# Tuning a minibinder against an archaeal META domain

The target was a META domain-containing protein from a Methanomassiliicoccales archaeon, possibly a single domain of it, and the binder was a helical protein of 66 residues.

Target sequence: MNSNKSSLPVIDRIWSLEEMVLGKRTLKAEKGLFTLFLEVDGNARMRVDCNRAHGSYRLRKDSLSFGPLAATRAYCGGESLHDHFLQLIEATHSYKIQGDRLTLISLDGMLIFSPLG

Starting binder: SKWIEEKRELLVNMVSYAIDNGLNDKEIVEAFLEAIKKYLTEKEMKDFEKKLNKDIEEVKEEKRKQ

Here is the predicted structure of the unmutated complex.
């Protein structure tokens, strides 16, 4: 009966964005379109719609933050969540993981991920 | 305080989705306080926590009505 103690590791796992909480809205993302991968060496890699991004991350017990991101700059379309995703990534200060859900939390909103595949 | 009040609707929405994603009261409080602690004094943190606990209860009550 240890279901609440056994959460998936945050690092070394591909996380796919499911939902974004921003203002009054909850915006759903297509599986695989926005991803986060925290490498054990301190680098984060991301798919951001039609772009790729990377940068450093700092992970502690209850906090997660990202350094400056280097990203490709293609235009992903007017309906893309690209800018909102990057905004919330850059604003992230804390995280929680429960079962197979990773939630990144900031004053600007939340990013809710599940494992890809 | 005006900045926090402007974020009020967002904070309530975030609480609702945290509950839907399985976070309990303690986990919500811990995560939100960690996210904001760099911006607030200790007194403001206590005020924020008190209001956040009220928000959590209000959201739970609204969900029970549904």
């Amino acid at each position: 009966m240890n279901s609440n103690k056994s959460s998936l590791p945050v690092i070394d796992r591909i996380w796919s964005l499911e939902e974004m909480v921003l203002g009054k809205r909850t915006l759903k993302a297509e599986k695989g379109l926005f991803t986060l991968f925290l490498e054990v060496d301190g680098n984060a890699r991301m798919r951001v719609d039609c772009n790729r991004a990377h940068g450093s991350y700092r992970l502690r017990k209850d906090s997660l933050s990202f350094g400056p991101l280097a990203a490709t700059r293609a235009y992903c379309g007017g309906e893309s969540l690209h800018d909102h995703f990057l905004q919330l990534i850059e604003a992230t200060h804390s995280y929680k993981i429960q079962g197979d859900r990773l939630t990144l939390i900031s004053l600007d909103g939340m990013l809710i991920f599940s494992p890809l595949g | 305080s005006k900045w926090i009040e402007e974020k009020r609707e967002l904070l309530v929405n975030m609480v609702s989705y945290a509950i839907d994603n399985g976070l309990n009261d303690k986990e919500i409080v811990e995560a939100f306080l960690e996210a904001i602690k760099k911006y607030l004094t200790e007194k403001e943190m206590k005020d924020f926590e008190k209001k956040l606990n009220k928000d959590i209860e209000e959201v739970k009550e609204e969900k029970r009505k549904q």

The site spanned several target strands and their adjoining loops. The binder's first helix lay against target residues Val21 to Thr26 and Leu107 to Met110, while its second helix met target His93, Ser94, Lys96, Ile105 and Leu107. Every structure and every effect on binding described here was predicted by computation rather than measured. Each trial was compared with the baseline, the best design up to that point.

## Trial 1: Asn21Asp

Binder Asn21, in the loop after the first helix, only grazed target Arg101 and Ile112. Replacing it with aspartate reduced predicted binding, and the variant had no reliable placement on the target. An acid might seem a natural partner for Arg101, but target Glu19 was also nearby and may have made a negative charge unwelcome.

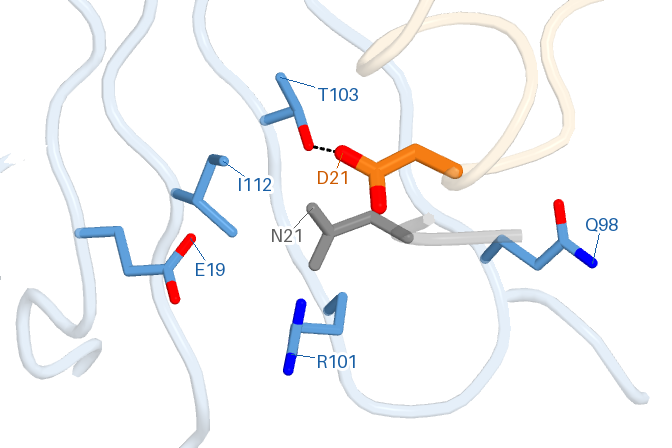
Asn21Asp is shown with the old side chain in gray, the new one in orange, and target residues including Glu19, Arg101 and Ile112 in blue. Throughout, dashed lines are the polar contacts of just the one model drawn; the text counts only contacts that most of the models share.

## Trial 2: Ala31Tyr

In the binder's second helix, Ala31 rested against target Lys96 and made a backbone hydrogen bond to Ser94. The tyrosine variant was less likely to bind, by the model. No dependable complex emerged, perhaps because a helix lying this close to the target left no room for an aromatic ring.

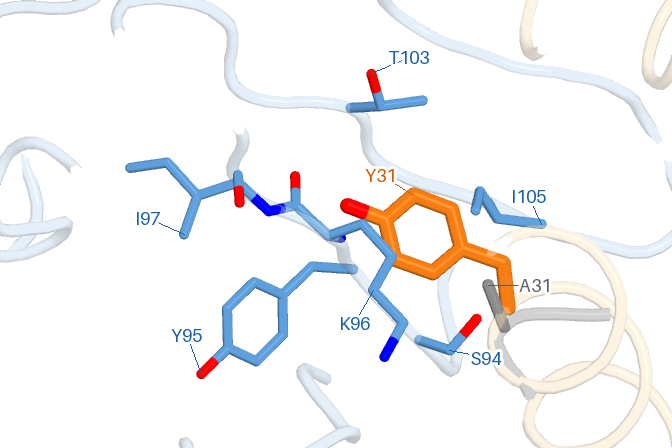
The Ala31Tyr variant is laid onto the earlier design's pose, near target Ser94, Lys96 and Ile105.

## Trial 3: Leu10Asn

Leu10, in the binder's first helix, touched target Leu22, Gly23 and Asp108. The change to asparagine was computed to be favorable, and this design became the baseline.

Asn10 kept only the Gly23 contact, but binder Met14 now reached target Leu107, and binder Asn21 settled against target Arg101. A compact amide may have suited the loop backbone and nearby charges better than a hydrophobic side chain did. The gain could also have come from those contacts elsewhere.

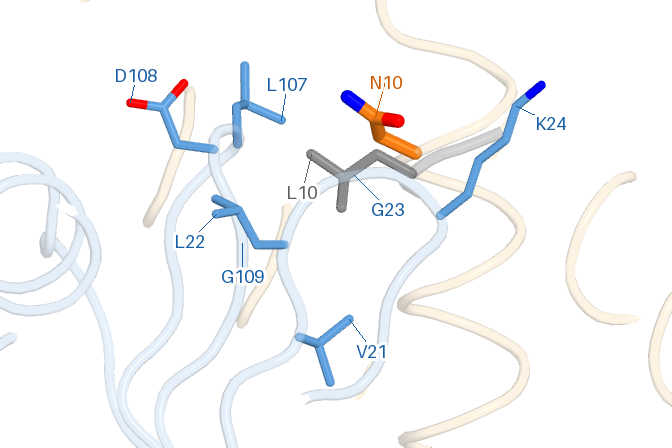
Leu10Asn appears among target residues including Leu22, Gly23, Leu107 and Asp108.

## Trial 4: Lys26Glu

Binder Lys26, in the second helix, had no persistent contact with the target. Reversing its charge left predicted binding essentially unchanged, and the change was not kept. Glu26 found no partner either, which probably explains the indifference.

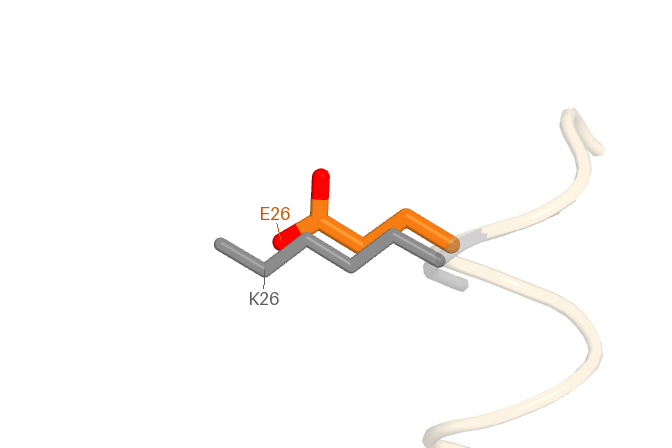
Lys26Glu is shown with no target residue close enough to draw.

## Trial 5: Lys43Glu

Lys43 sat in the binder's third helix, likewise without a lasting target contact. With glutamate there, the design was about as likely to bind, by the model, and the baseline stood. The new side chain also stayed clear of the target, presumably too far away for its charge to matter.

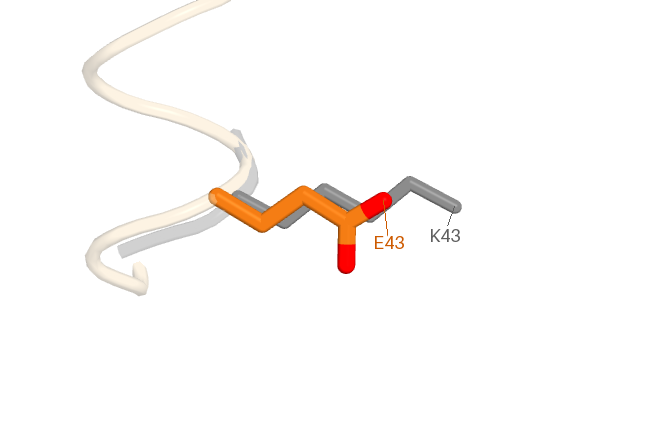
Lys43Glu is shown with no target residue within drawing range.

## Trial 6: Met14Trp

From the binder's first helix, Met14 nestled against target Leu107, Gly109 and Met110. Tryptophan sharply reduced predicted binding. The variant could not be docked with confidence, which suggested that a rigid double ring did not fit the space occupied by a slender, flexible chain.

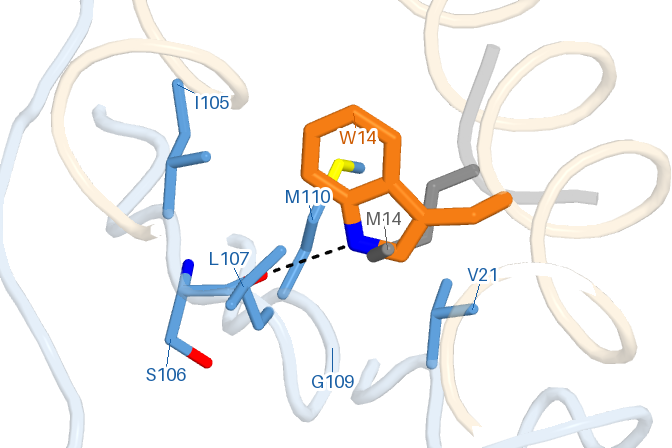
Met14Trp is drawn with target residues including Leu107, Gly109 and Met110.

## Trial 7: Met14Leu

The same binder methionine, with its contacts to target Leu107, Gly109 and Met110, was next replaced by leucine. This change was computed to be unfavorable.

Leu14 held on to Gly109 and Met110 but traded Leu107 for target Val21, and binder Ala35 lost its contact with target Ile105. Taken with the tryptophan result, this implied that hydrophobicity was not enough and that methionine's unbranched shape mattered.

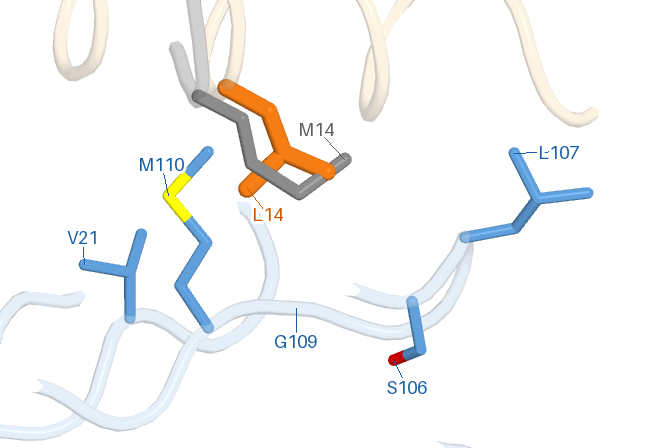
Met14Leu is shown beside target Val21, Leu107, Gly109 and Met110.

## Trial 8: Asn21Trp

In the baseline, binder Asn21 leaned on target Arg101 and formed a backbone hydrogen bond to it. Tryptophan made the design less likely to bind, by the model, and left no trustworthy bound structure. Since aspartate had also fared poorly, this loop position seemed to prefer a small, uncharged residue.

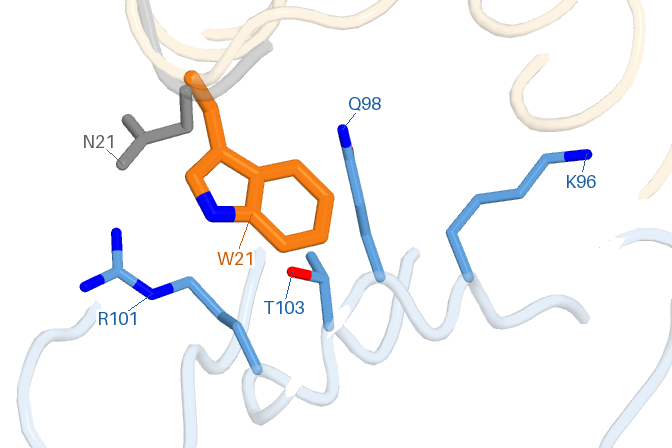
Asn21Trp appears with target Lys96, Gln98, Arg101 and Thr103.

## Trial 9: Asn10Ala

Binder Asn10 lay against target Gly23. Trimming it to alanine reduced predicted binding. Ala10 still touched Gly23, so the contacts did not explain the loss. The result did suggest that asparagine offered something beyond being smaller than leucine, plausibly its polar amide.

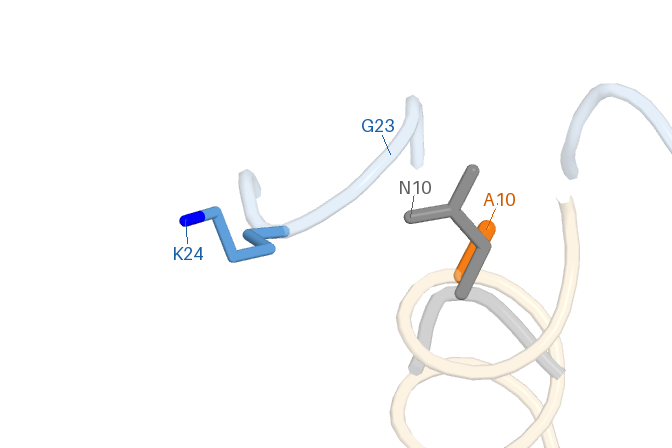
Asn10Ala is drawn next to target Gly23 and Lys24.

## Trial 10: Asn13Arg

Asn13, in the binder's first helix, hydrogen-bonded to the backbone of target Gly23. Arginine was computed to be strongly unfavorable, and no credible binding arrangement was found. Its long side chain may have overshot that backbone partner while bringing a positive charge close to target Lys24 and Arg25.

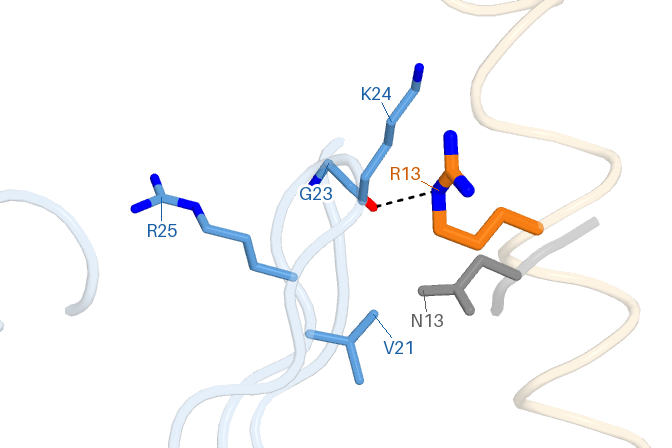
Asn13Arg is shown with target Val21, Gly23, Lys24 and Arg25.

## Trial 11: Glu34Tyr

Binder Glu34, in the second helix, contacted target Asp62, Ser63 and Ser94. Predicted binding fell steeply with tyrosine, and the binder's position became uncertain. Removing an acid beside Asp62 might have looked helpful, but a bulky ring was probably a poor match for this patch of small polar residues.

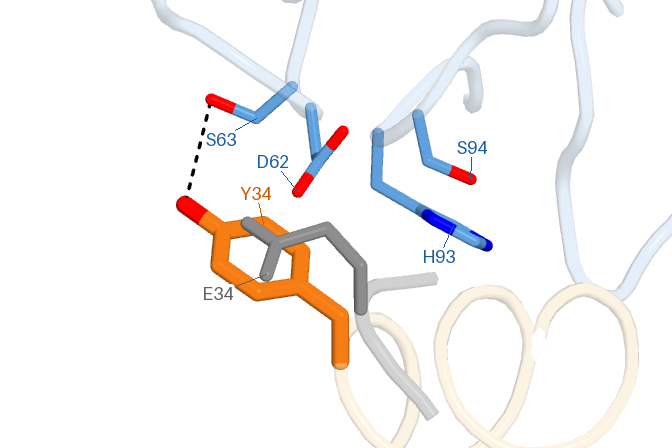
Glu34Tyr appears beside target Asp62, Ser63, His93 and Ser94.

## Trial 12: Asn10His

Histidine took the place of binder Asn10, the neighbor of target Gly23. By the model, this design was far less likely to bind. There was no reliable complex to inspect. Histidine can form hydrogen bonds too, so polarity alone seemed insufficient without asparagine's particular geometry.

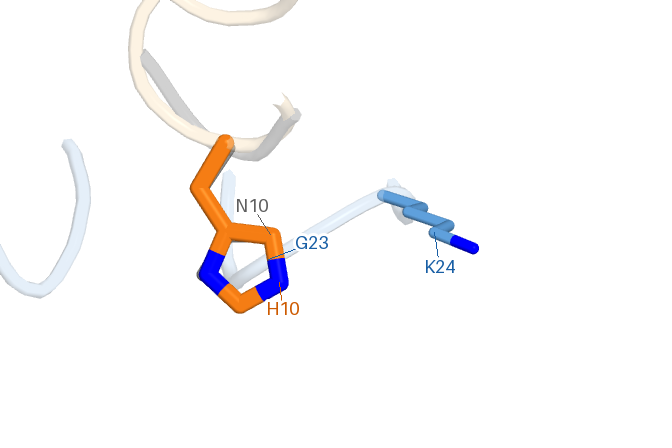
Asn10His is shown near target Gly23 and Lys24.

## Trial 13: Asn13Gln

This change added one methylene group to binder Asn13, which hydrogen-bonded to the target's Gly23 backbone. Predicted binding was reduced. Gln13 touched target Val21 and Lys24, but the hydrogen bond was gone. Because the amide was retained, reach was the likely problem, as it may have been for arginine.

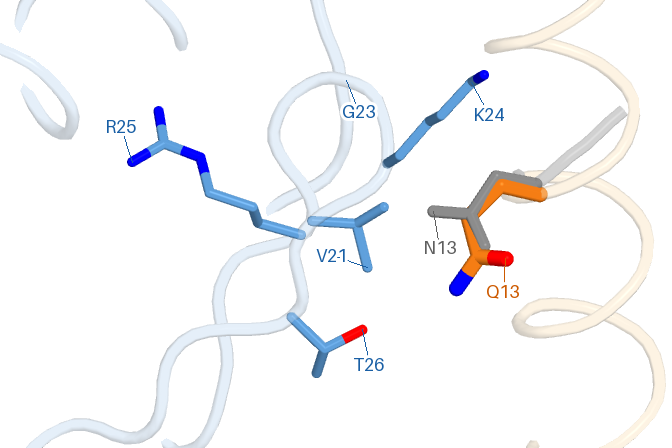
Asn13Gln is drawn with target residues including Val21, Gly23 and Lys24.

## Trial 14: Asn10Tyr

Binder Asn10, still resting on target Gly23, was changed to tyrosine. The computed effect was unfavorable, even though Tyr10 touched both Gly23 and Lys24 and binder Tyr17 gained a contact with target Thr26.

The extra contact apparently could not replace what the small amide supplied. Tyrosine did less harm than the smaller histidine, so size alone did not account for this position's preferences.

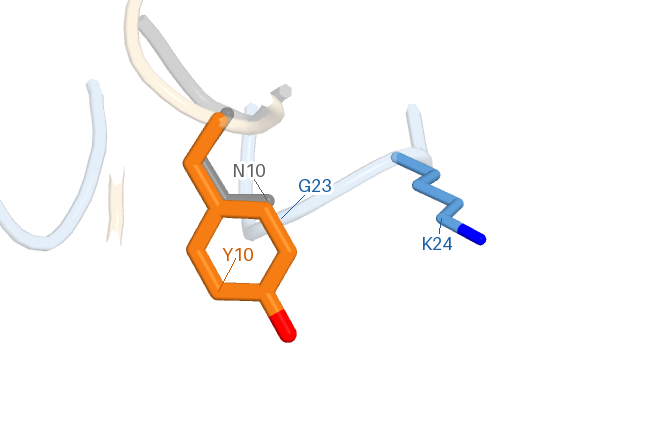
Asn10Tyr appears alongside target Gly23 and Lys24.

## Trial 15: Ala35Met

Ala35, in the binder's second helix, sat against target Ile105 and Ser106. Methionine was computed to be roughly neutral and was not carried forward. Met35 kept both contacts and added target Leu107, while binder Met14 lost its own contact with that leucine. The gain and loss may have canceled out.

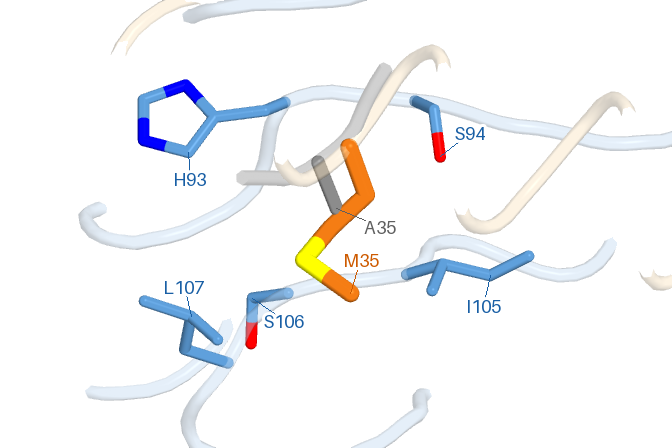
Ala35Met is shown with target residues including Ile105, Ser106 and Leu107.

## Trial 16: Leu23Pro

Binder Leu23, in the loop between the first two helices, touched target Lys96 and Gln98. Proline greatly improved predicted binding, and the variant became the baseline.

The binder shifted on the target, bringing Pro23 against target Arg101. Binder Asn10 gained a hydrogen bond to the target's Leu107 backbone and a contact with Asp108, and binder Asn13 now pressed against target Gly23. In exchange, binder Glu9, Met14 and Asn21 stopped packing against target Lys24, Leu107 and Arg101, respectively. Proline restricts the backbone, so it may have shaped the loop in a way that seated the helices better.

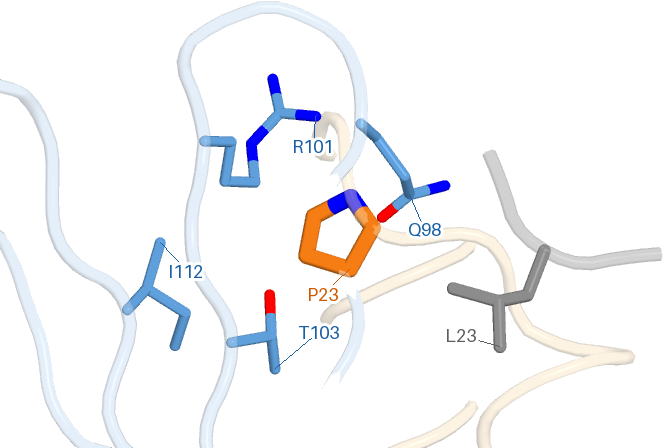
Leu23Pro is shown with the old binder laid onto the new pose, near target Gln98, Arg101, Thr103 and Ile112.

## The final design

The best design carried Leu10Asn and Leu23Pro. By the model, it was far more likely to bind than the starting binder, and its interface was predicted with confidence.

Final binder: SKWIEEKRENLVNMVSYAIDNGPNDKEIVEAFLEAIKKYLTEKEMKDFEKKLNKDIEEVKEEKRKQ

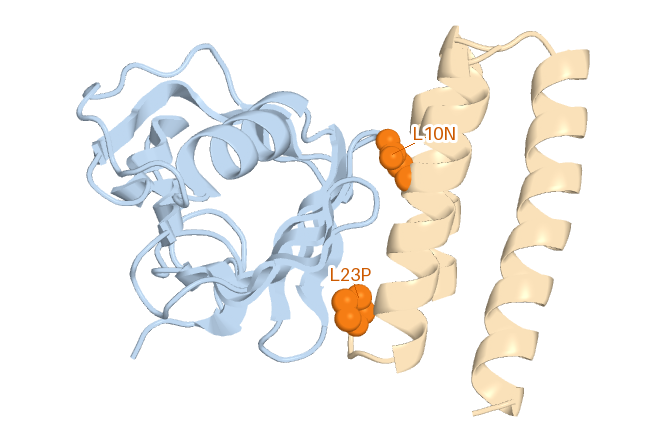
The whole final complex is shown with the target in pale blue, the binder in pale orange, and the side chains from Leu10Asn and Leu23Pro as orange spheres.

## What this target wants from a binder

The predictions favored hydrophobic coverage of target Leu107 and Met110. Binder Trp3, Phe32, Ile36 and Tyr39 gathered around the leucine, and Met14, Tyr17 and Ile28 around the methionine. Binder Tyr17 also hydrogen-bonded to target Glu19, while binder Lys7 and Glu9 formed salt bridges with target Asp108 and Lys24. Of these binder positions only 14 was varied, and flexible methionine was preferred to leucine or tryptophan.

Facing the target's loops, the predictions favored short amides at binder positions 10 and 13, where asparagines bonded to the backbones of target Leu107 and Gly23. In the binder's own loop, they favored proline at 23, tested only with Asn10 already present, and asparagine over aspartate or tryptophan at 21.

The changes to avoid, all judged before the pose shifted, were aromatic rings at binder positions 10, 14, 21, 31 and 34, and longer side chains at 13. Charge reversals at 26 and 43 and methionine at 35 made little difference. Overall, the predictions favored side chains of suitable length and shape over added bulk.